Ranking variants of a minibinder against an Actinomycetes nitroreductase

The starting design is a 67-residue minibinder that lays two helices, and the loop between them, against a nitroreductase from Actinomycetes. All structures and outcomes here are computed, so they are plausible predictions that no measurement has confirmed.

Target sequence: MTMLETTGRKSGQPRRTAIGGRLIGNQFWLVSEHGEHSHYVLNIKANPAVRLRLHGQWRTGTAHLLPDDDVNERLKGLPGVNSALVRLMGSDLLTIRVDLD

Starting binder sequence: VTEEEVERRLREFLEVYSAYKRLKKEVYGPDNNGDDGEKLEEILSKISVRMHSLFNKFVSTIIRYLQ

Predicted complex (target, then binder):
Amino acid sequence: MTMLETTGRKSGQPRRTAIGGRLIGNQFWLVSEHGEHSHYVLNIKANPAVRLRLHGQWRTGTAHLLPDDDVNERLKGLPGVNSALVRLMGSDLLTIRVDLD
Amino acid sequence: VTEEEVERRLREFLEVYSAYKRLKKEVYGPDNNGDDGEKLEEILSKISVRMHSLFNKFVSTIIRYLQ
Repeated sequence: MTMLETTGRKSGQPRRTAIGGRLIGNQFWLVSEHGEHSHYVLNIKANPAVRLRLHGQWRTGTAHLLPDDDVNERLKGLPGVNSALVRLMGSDLLTIRVDLD
Repeated sequence: VTEEEVERRLREFLEVYSAYKRLKKEVYGPDNNGDDGEKLEEILSKISVRMHSLFNKFVSTIIRYLQ
């Protein structure tokens, strides 16, 4: 389980969300199950500076929303995320890439 | 792997899935655009991680039962 910290777009307070994803080199990939309806995605739109907790350590980075990415192919590469369950839920999916500093 | 174990894994998943669906409706409902919605989303995210874990265990158990 990885934690993503964003800055609350109204409060300015840190907000932490449990996410699943995969670190590939200096890039952390995840798929938002609720896409642009997600509060943390709206926070990223307002301020793309984020932190990720990886292996018990917080690392700063920049989040990029990738609406043109093929989410179905992306899901195949993400551990702990079951694509059949995601499809059953019928959510608006959005690929997010965090470029770690 | 027994039929009883398969049924137990299914019940565990369905309980969490039901809780997930109920909270999701609240989190993304029209009245939760502010800080309260974000706090509820933090909770929903932890439930979602557990839900995926339980689903994966259920699928793994079914596969072993059928072999």

The binder's first helix rests Tyr20 and Tyr28 around the target's His34. Its second helix brings Asp35 and Glu38 to the target's Arg15, hydrogen-bonds to the target backbone through Glu41 and Ser45, and continues over a hydrophobic patch at the target's Leu85 and Met89. Each candidate is made from the parent sequence, meaning the best design so far, and compared with it.

1. Binder Lys39 only grazes the target's Arg15. Suppose Lys39Glu were present. Would this become a poorer binder? No, it is predicted to be about as good, and the parent sequence stands. Glu39 remains marginal, although binder Glu42 gains a salt bridge to that arginine. Position 39 may be too peripheral for a complementary charge to help.

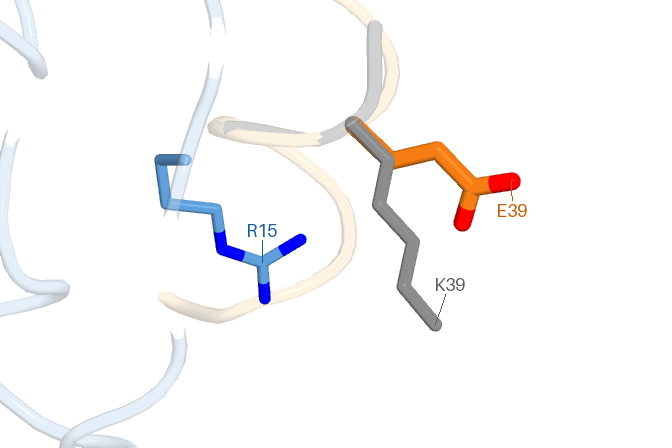
Lys39Glu is shown beside target Arg15, with the old side chain gray, the new one orange and the target residue blue. These views use one predicted model apiece and draw its polar contacts as dashes; the text goes by what most predictions agree on, which may be fewer bonds.

2. Binder Asp35 forms a salt bridge with target Arg15, and binder Gly37 skims target His39. What is the binding outcome of Asp35Tyr with Gly37Ser? No meaningful shift is predicted, and neither is kept. Tyr35 finds no steady partner, while Ser37 rests on target His39 and hydrogen-bonds to it. Binder Val27 loses its backbone bond to that histidine, but binder Glu42 pairs with target Arg15, so gains and losses may cancel.

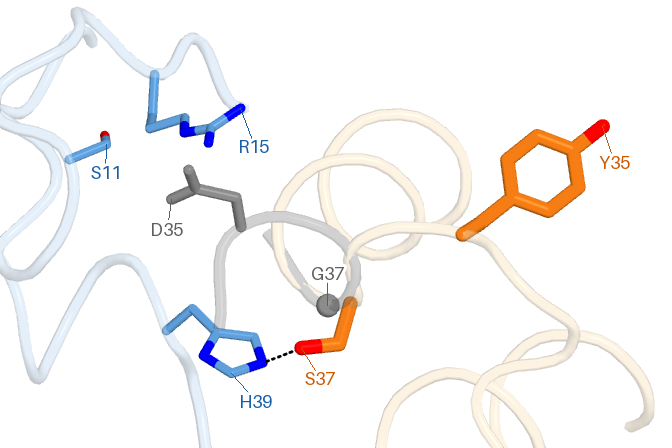
Gly37Ser and Asp35Tyr appear with target Ser11, Arg15 and His39.

3. Binder Asn32 bonds through its backbone to target His39, while binder Glu42 and Met51 lie against target Arg16 and Met89, respectively. Do Asn32His, Glu42Asp and Met51Tyr weaken the interaction? Yes, greatly, by prediction, and all are discarded. The binder cannot be placed reliably, so contacts offer no explanation. A shorter acid or a bulky ring could be responsible, but the mutations cannot be separated.

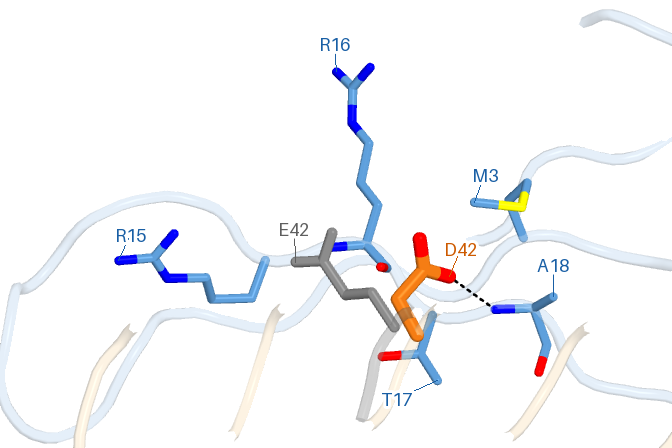
Glu42Asp is drawn near target Arg15, Arg16, Thr17 and Ala18.

4. Binder Glu41 sits against target Ser38 and His39 and hydrogen-bonds to the backbone of target His39 and Tyr40. Binder Gly37 and Lys46 lightly brush target His39 and Ala18, respectively. Suppose Gly37Leu, Glu41Asp and Lys46His were present. Would binding be poorer? Yes, it is computed to be far poorer, and the parent sequence stays. No trustworthy bound arrangement emerges. Aspartate, one carbon shorter than glutamate, may fail to reach the target backbone, though either other mutation could contribute.

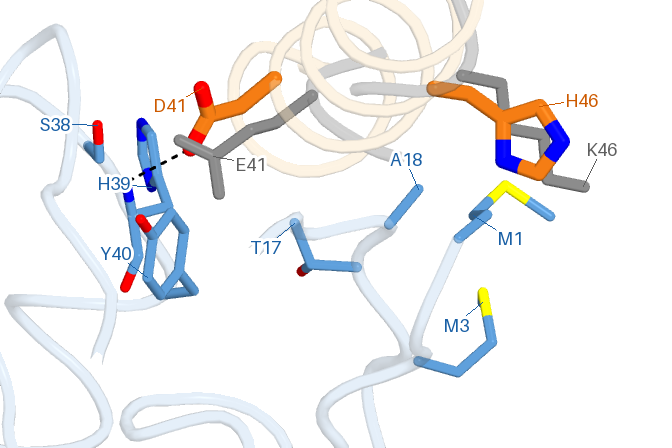
Glu41Asp and Lys46His are shown with target residues including Ala18, Ser38, His39 and Tyr40.

5. Binder Asp35 pairs with target Arg15, binder Ser45 touches target Thr17 and Ala18 and bonds to the latter's backbone, and binder Val59 has no steady partner. What is the binding outcome of Asp35Gln, Ser45Leu and Val59Gln? No real change is expected, so none is retained. Gln35 gives up the salt bridge, Leu45 trades its position's hydrogen bond for packing against target Thr17 and Tyr40, and Gln59 bonds to target Asn82. The new contacts plausibly offset those lost.

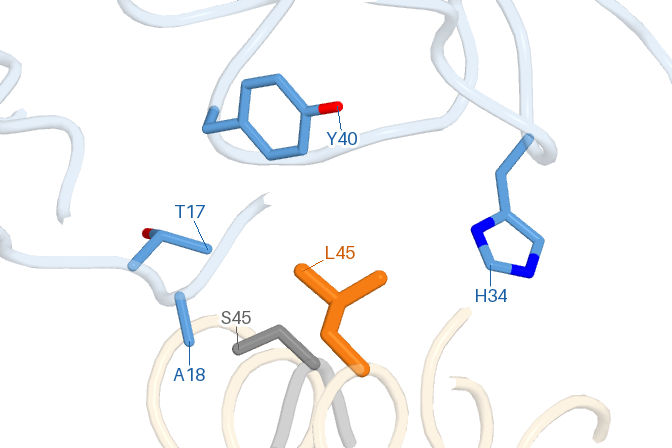
Ser45Leu appears with target Thr17, Ala18, His34 and Tyr40.

6. Binder Met51 leans on target Met89. Does Met51Ala weaken the interaction? No, the modelled interaction tightens, and this candidate becomes the parent sequence. Ala51 still touches target Met89, binder Tyr20 now bonds to that residue's backbone, and binder Tyr17 and His52 reach target Leu88 and Val86, respectively. Although binder Val27 and Asn56 lose hydrogen bonds, the smaller side chain probably lets both helices settle onto the hydrophobic patch.

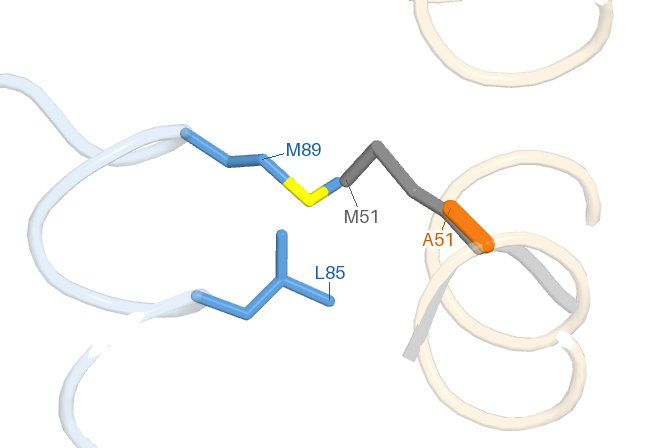
Met51Ala is shown with target Leu85 and Met89.

7. Binder Lys24 touches target His34 and bonds to the backbone of target Met89, while binder Val49 contacts target Met1 and Ala18. Suppose Lys24Arg and Val49Tyr were present. Would this be a poorer binder? No, a better one by prediction, and both join the parent sequence. Arg24 keeps the lysine's contacts, and Tyr49 lies against target Met1 alone. Arginine's broader hydrogen-bonding group or tyrosine's larger surface may help, but the contacts do not clearly explain the gain.

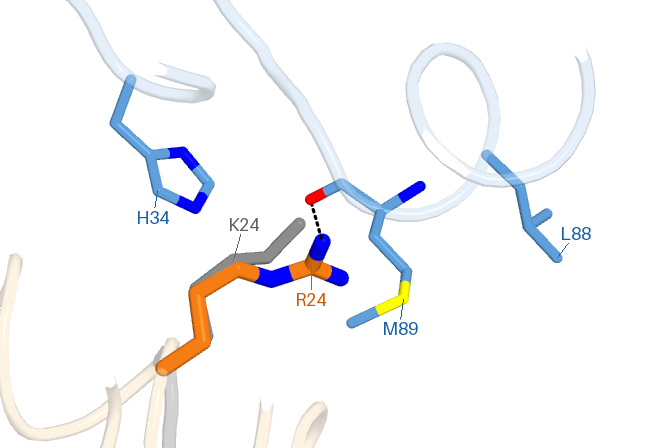
Lys24Arg is drawn with target His34, Leu88 and Met89.

8. Binder Tyr20 hydrogen-bonds to target His34 and to the backbone of target Met89, on which it also rests. Binder Tyr49 touches target Met1, and binder Phe55 covers target Asn82 and Leu85. What is the binding outcome of Tyr20Thr, Tyr49Val and Phe55Leu? A large predicted reduction, so the set is dropped. Thr20 scarcely reaches target Met89, whereas Val49 recovers its earlier contacts and Leu55 keeps the phenylalanine's partners. Losing the long, hydrogen-bonding ring at position 20 is the likeliest cause, though it is not isolated.

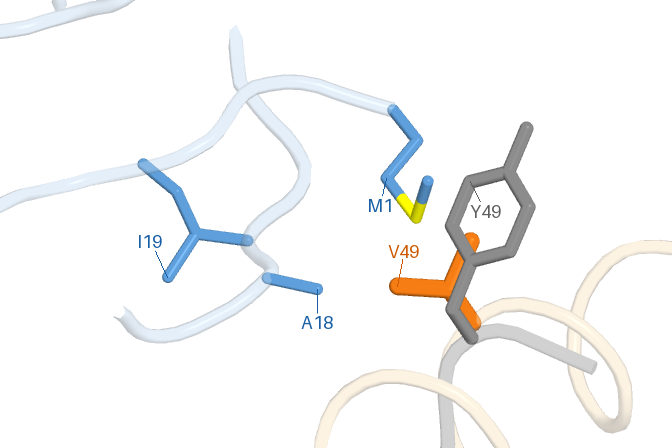
Tyr49Val appears beside target Met1, Ala18 and Ile19.

9. Gly34 in the binder's loop grazes target Lys10, and binder Ala51 touches target Met89. Do Gly34Tyr and Ala51Tyr weaken the interaction? Yes, the computed interaction is much weaker, and neither is kept. Tyr34 contacts target Arg9 and Lys10, and Tyr51 bonds to target Glu33 and touches target Leu85. However, binder Tyr17 and Tyr20 lose their hold on target Leu88 and Met89. A ring at position 51 may wedge the first helix away, and replacing glycine may also strain the loop.

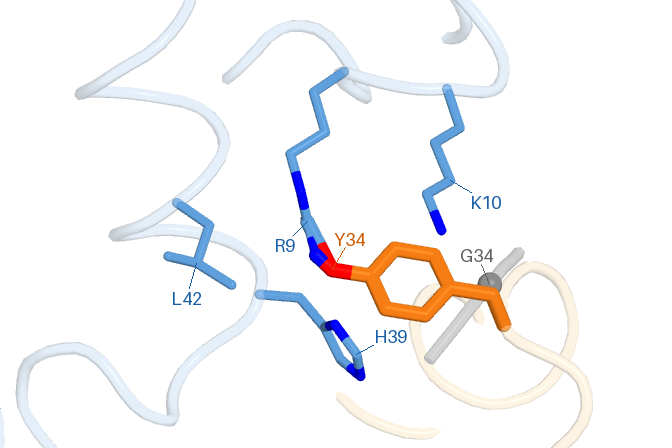
Gly34Tyr is shown with target Arg9, Lys10, His39 and Leu42.

10. Binder Tyr28 lies across target His34, His37 and Ser38, and binder Glu41 bonds to the backbone of target His39 and Tyr40. Suppose Tyr28Ser and Glu41Asn were present. Would binding be poorer? Yes, far poorer in the prediction, and the parent sequence is unchanged. The complex is too uncertain for new contacts to be read. Shortening both side chains presumably releases this stretch of the target.

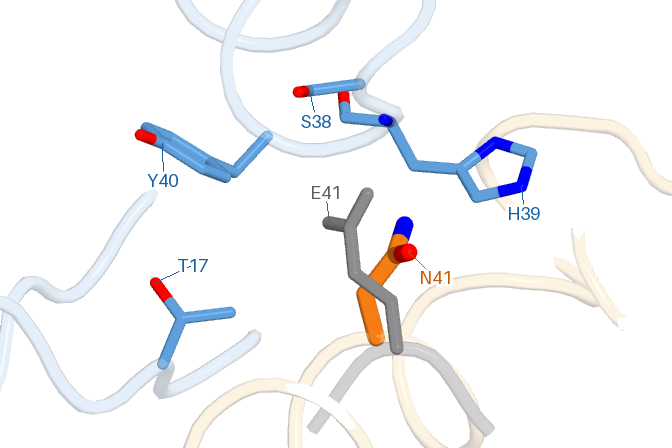
Glu41Asn, laid onto the parent's pose, appears with target Thr17, Ser38, His39 and Tyr40.

11. Binder Val27 now only brushes target His39, while binder Lys39 lies along target Arg15. What is the binding outcome of Val27Asn with Lys39Tyr? A predicted reduction, so both are left behind. Asn27 has no steady contact, Tyr39 hardly meets the arginine, and binder Tyr28, Glu42 and His52 each lose some packing. Such scattered losses suggest a shift in seating that cannot be assigned to either mutation.

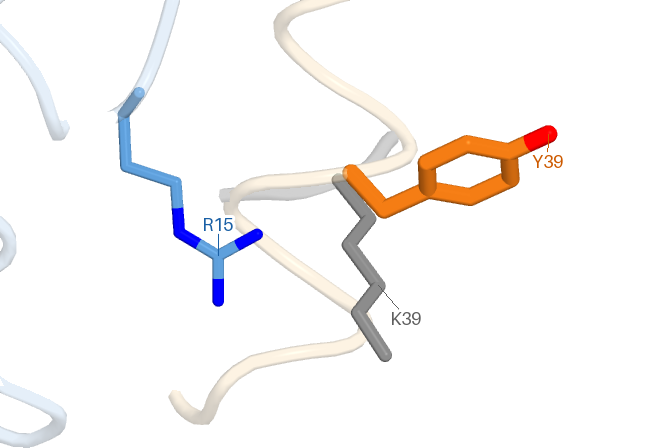
Lys39Tyr is drawn beside target Arg15.

12. Binder Gly34 skims target Lys10, and binder Ser45 sits on target Thr17 and Ala18. Do Gly34Trp and Ser45Gln weaken the interaction? Yes, a severe weakening is predicted, and the parent sequence stays. Gln45 preserves the serine's contacts, and Trp34 spreads over target Arg9, Lys10 and His39, but binder Asn32 and Asn33 lose their backbone bonds to the target. Together with candidate 9, this suggests that the loop accommodates large rings poorly, although neither candidate changes Gly34 alone.

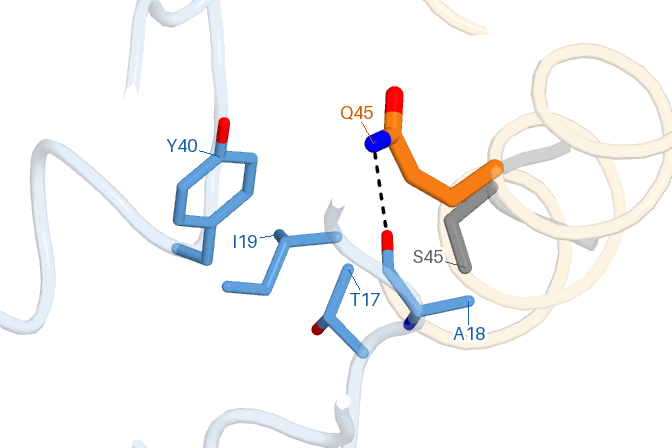
Ser45Gln is shown with target Thr17, Ala18, Ile19 and Tyr40.

13. Binder His52 hydrogen-bonds to target Glu33 and rests against target Leu85 and Met89. Suppose His52Asn were present. Would this become a poorer binder? Yes, it is modelled as a poorer one, so histidine remains. Asn52 still touches target Leu85 and bonds to the backbone of target Gly80, but loses the other partners. Histidine's ring seems better able to span the acid and the hydrophobic patch.

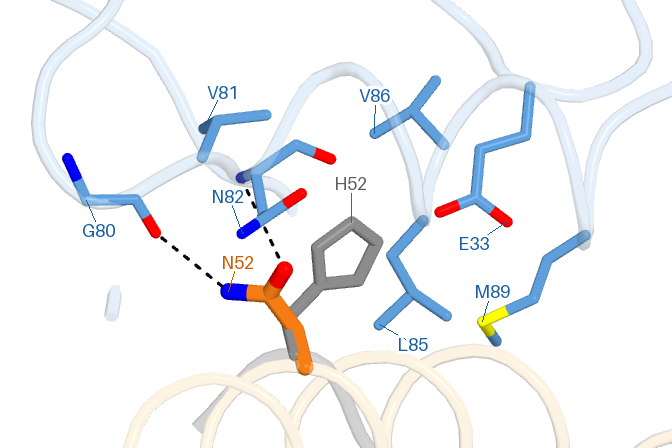
His52Asn appears among target residues including Glu33, Gly80, Leu85 and Met89.

14. Binder Lys21 makes no lasting contact, and binder Asn33 bonds through its backbone to target Lys10. What is the binding outcome of Lys21Arg with Asn33Asp? No meaningful shift is computed, and neither is adopted. Arg21 stays unengaged, while Asp33 keeps the backbone bond and adds another to target Arg9. Side-chain identity may matter little when the backbone makes the contact.

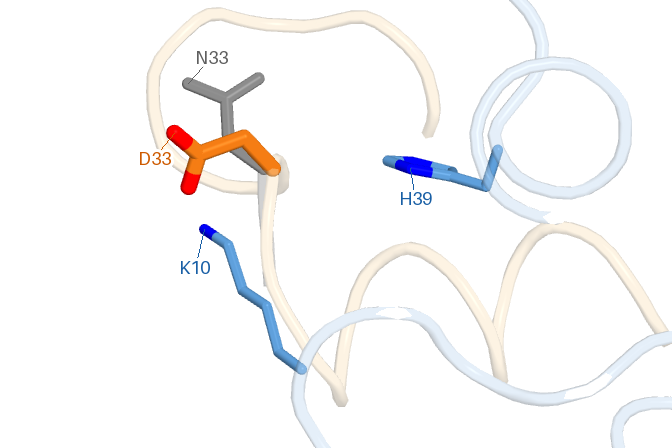
Asn33Asp is drawn with target Lys10 and His39.

15. Binder Val27 and Lys46 make only glancing contact with target His39 and Ala18, respectively, and binder Asp31 has no steady partner. Do Val27Ala, Asp31Lys and Lys46Leu weaken the interaction? No, it is predicted to tighten, and all three enter the parent sequence. Ala27 bonds through its backbone to target His39, which binder Tyr28 now also touches. Leu46 meets target Met1, while Lys31 stays free. Less bulk at position 27 and hydrophobic contact at 46 are both plausible contributors, but neither is tested alone.

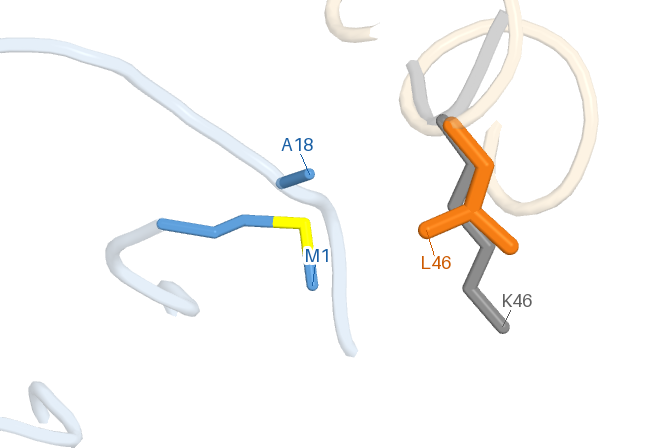
Lys46Leu is shown beside target Met1 and Ala18.

16. Binder Tyr28 covers target His34, His37, Ser38 and His39. Suppose Tyr28Gln were present. Would binding be poorer? Yes, it is expected to be, and tyrosine is retained. Gln28 holds no steady contact, and binder Tyr20, Arg24 and Ala27 lose hydrogen bonds involving backbone atoms. A flexible amide apparently cannot replace the broad ring that steadies the first helix on this histidine-rich loop.

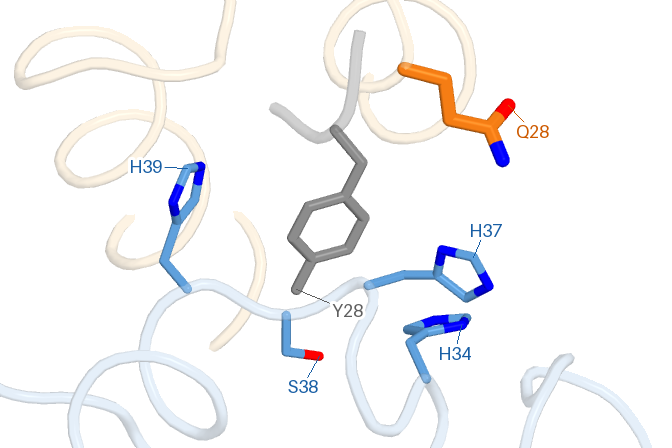
Tyr28Gln appears with target His34, His37, Ser38 and His39.

17. Binder Asp35 engages target Ser11 and Arg15, binder Leu46 touches target Met1, and binder Phe55 covers target Asn82 and Leu85. What is the binding outcome of Asp35Arg, Leu46Val and Phe55Arg? A steep predicted reduction, and none is kept. Arg35 only grazes target Arg15, Val46 falls short of target Met1, and Arg55 retains just target Leu85. Since uncharged replacements at position 35 are tolerated in candidates 2 and 5, the lost salt bridge alone is an unlikely explanation. Charge repulsion, lost packing and a charge on the hydrophobic patch may all contribute.

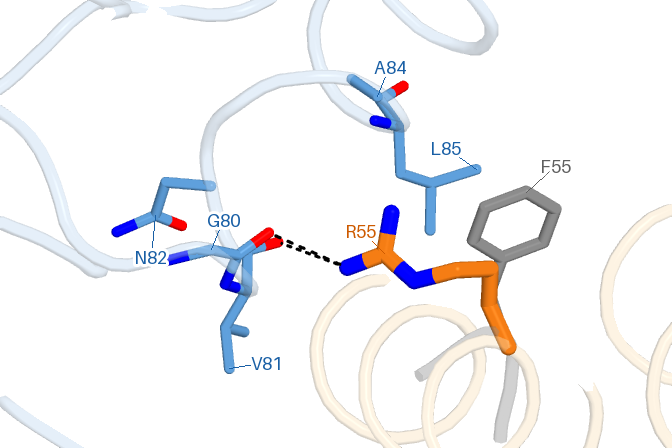
Phe55Arg is drawn with target Gly80, Val81, Asn82, Ala84 and Leu85.

The best design overall is candidate 15, which carries Lys24Arg, Val27Ala, Asp31Lys, Lys46Leu, Val49Tyr and Met51Ala. It is predicted to bind far better than the start, with a confidently modelled interface.

Final binder sequence: VTEEEVERRLREFLEVYSAYKRLRKEAYGPKNNGDDGEKLEEILSLISYRAHSLFNKFVSTIIRYLQ

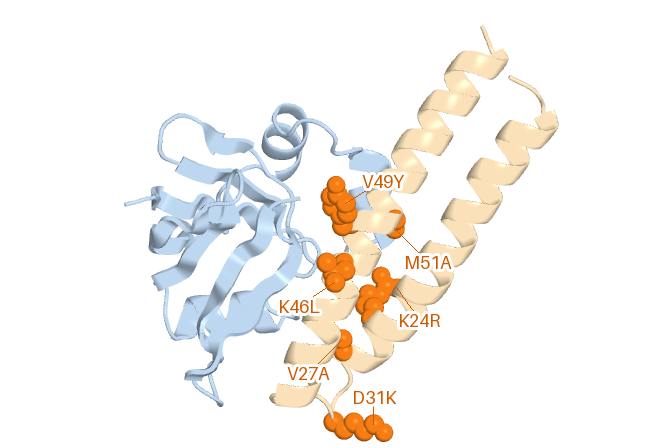
The whole final complex shows the target in pale blue and the binder in pale orange, with side chains that differ from the start as orange spheres.

Against this target, the predictions most clearly favor three binder features, each tested alone: a broad ring like tyrosine at 28 for the target's histidine-rich loop, a small residue like alanine at 51 beside target Met89, and histidine at 52 linking target Glu33 to the hydrophobic patch. With less certainty, because the mutations come in groups, they favor binder Tyr20 and Phe55 around that patch, a full-length Glu41 reaching the target backbone, and Gly34 in the loop. The same caution applies to binder Arg24, a small Ala27, and Leu46 and Tyr49 against target Met1. Binder Glu38 pairs with target Arg9 and Arg15 but is never varied.

The predictions disfavor shortening the binder's side chains at 28 and 52, and probably at 20 and 41. Grouped mutations also argue against large rings at 34 or 51 and arginine at 35 or 55. On this surface, they favor added bulk only where it leaves the binder's helices and loop seated.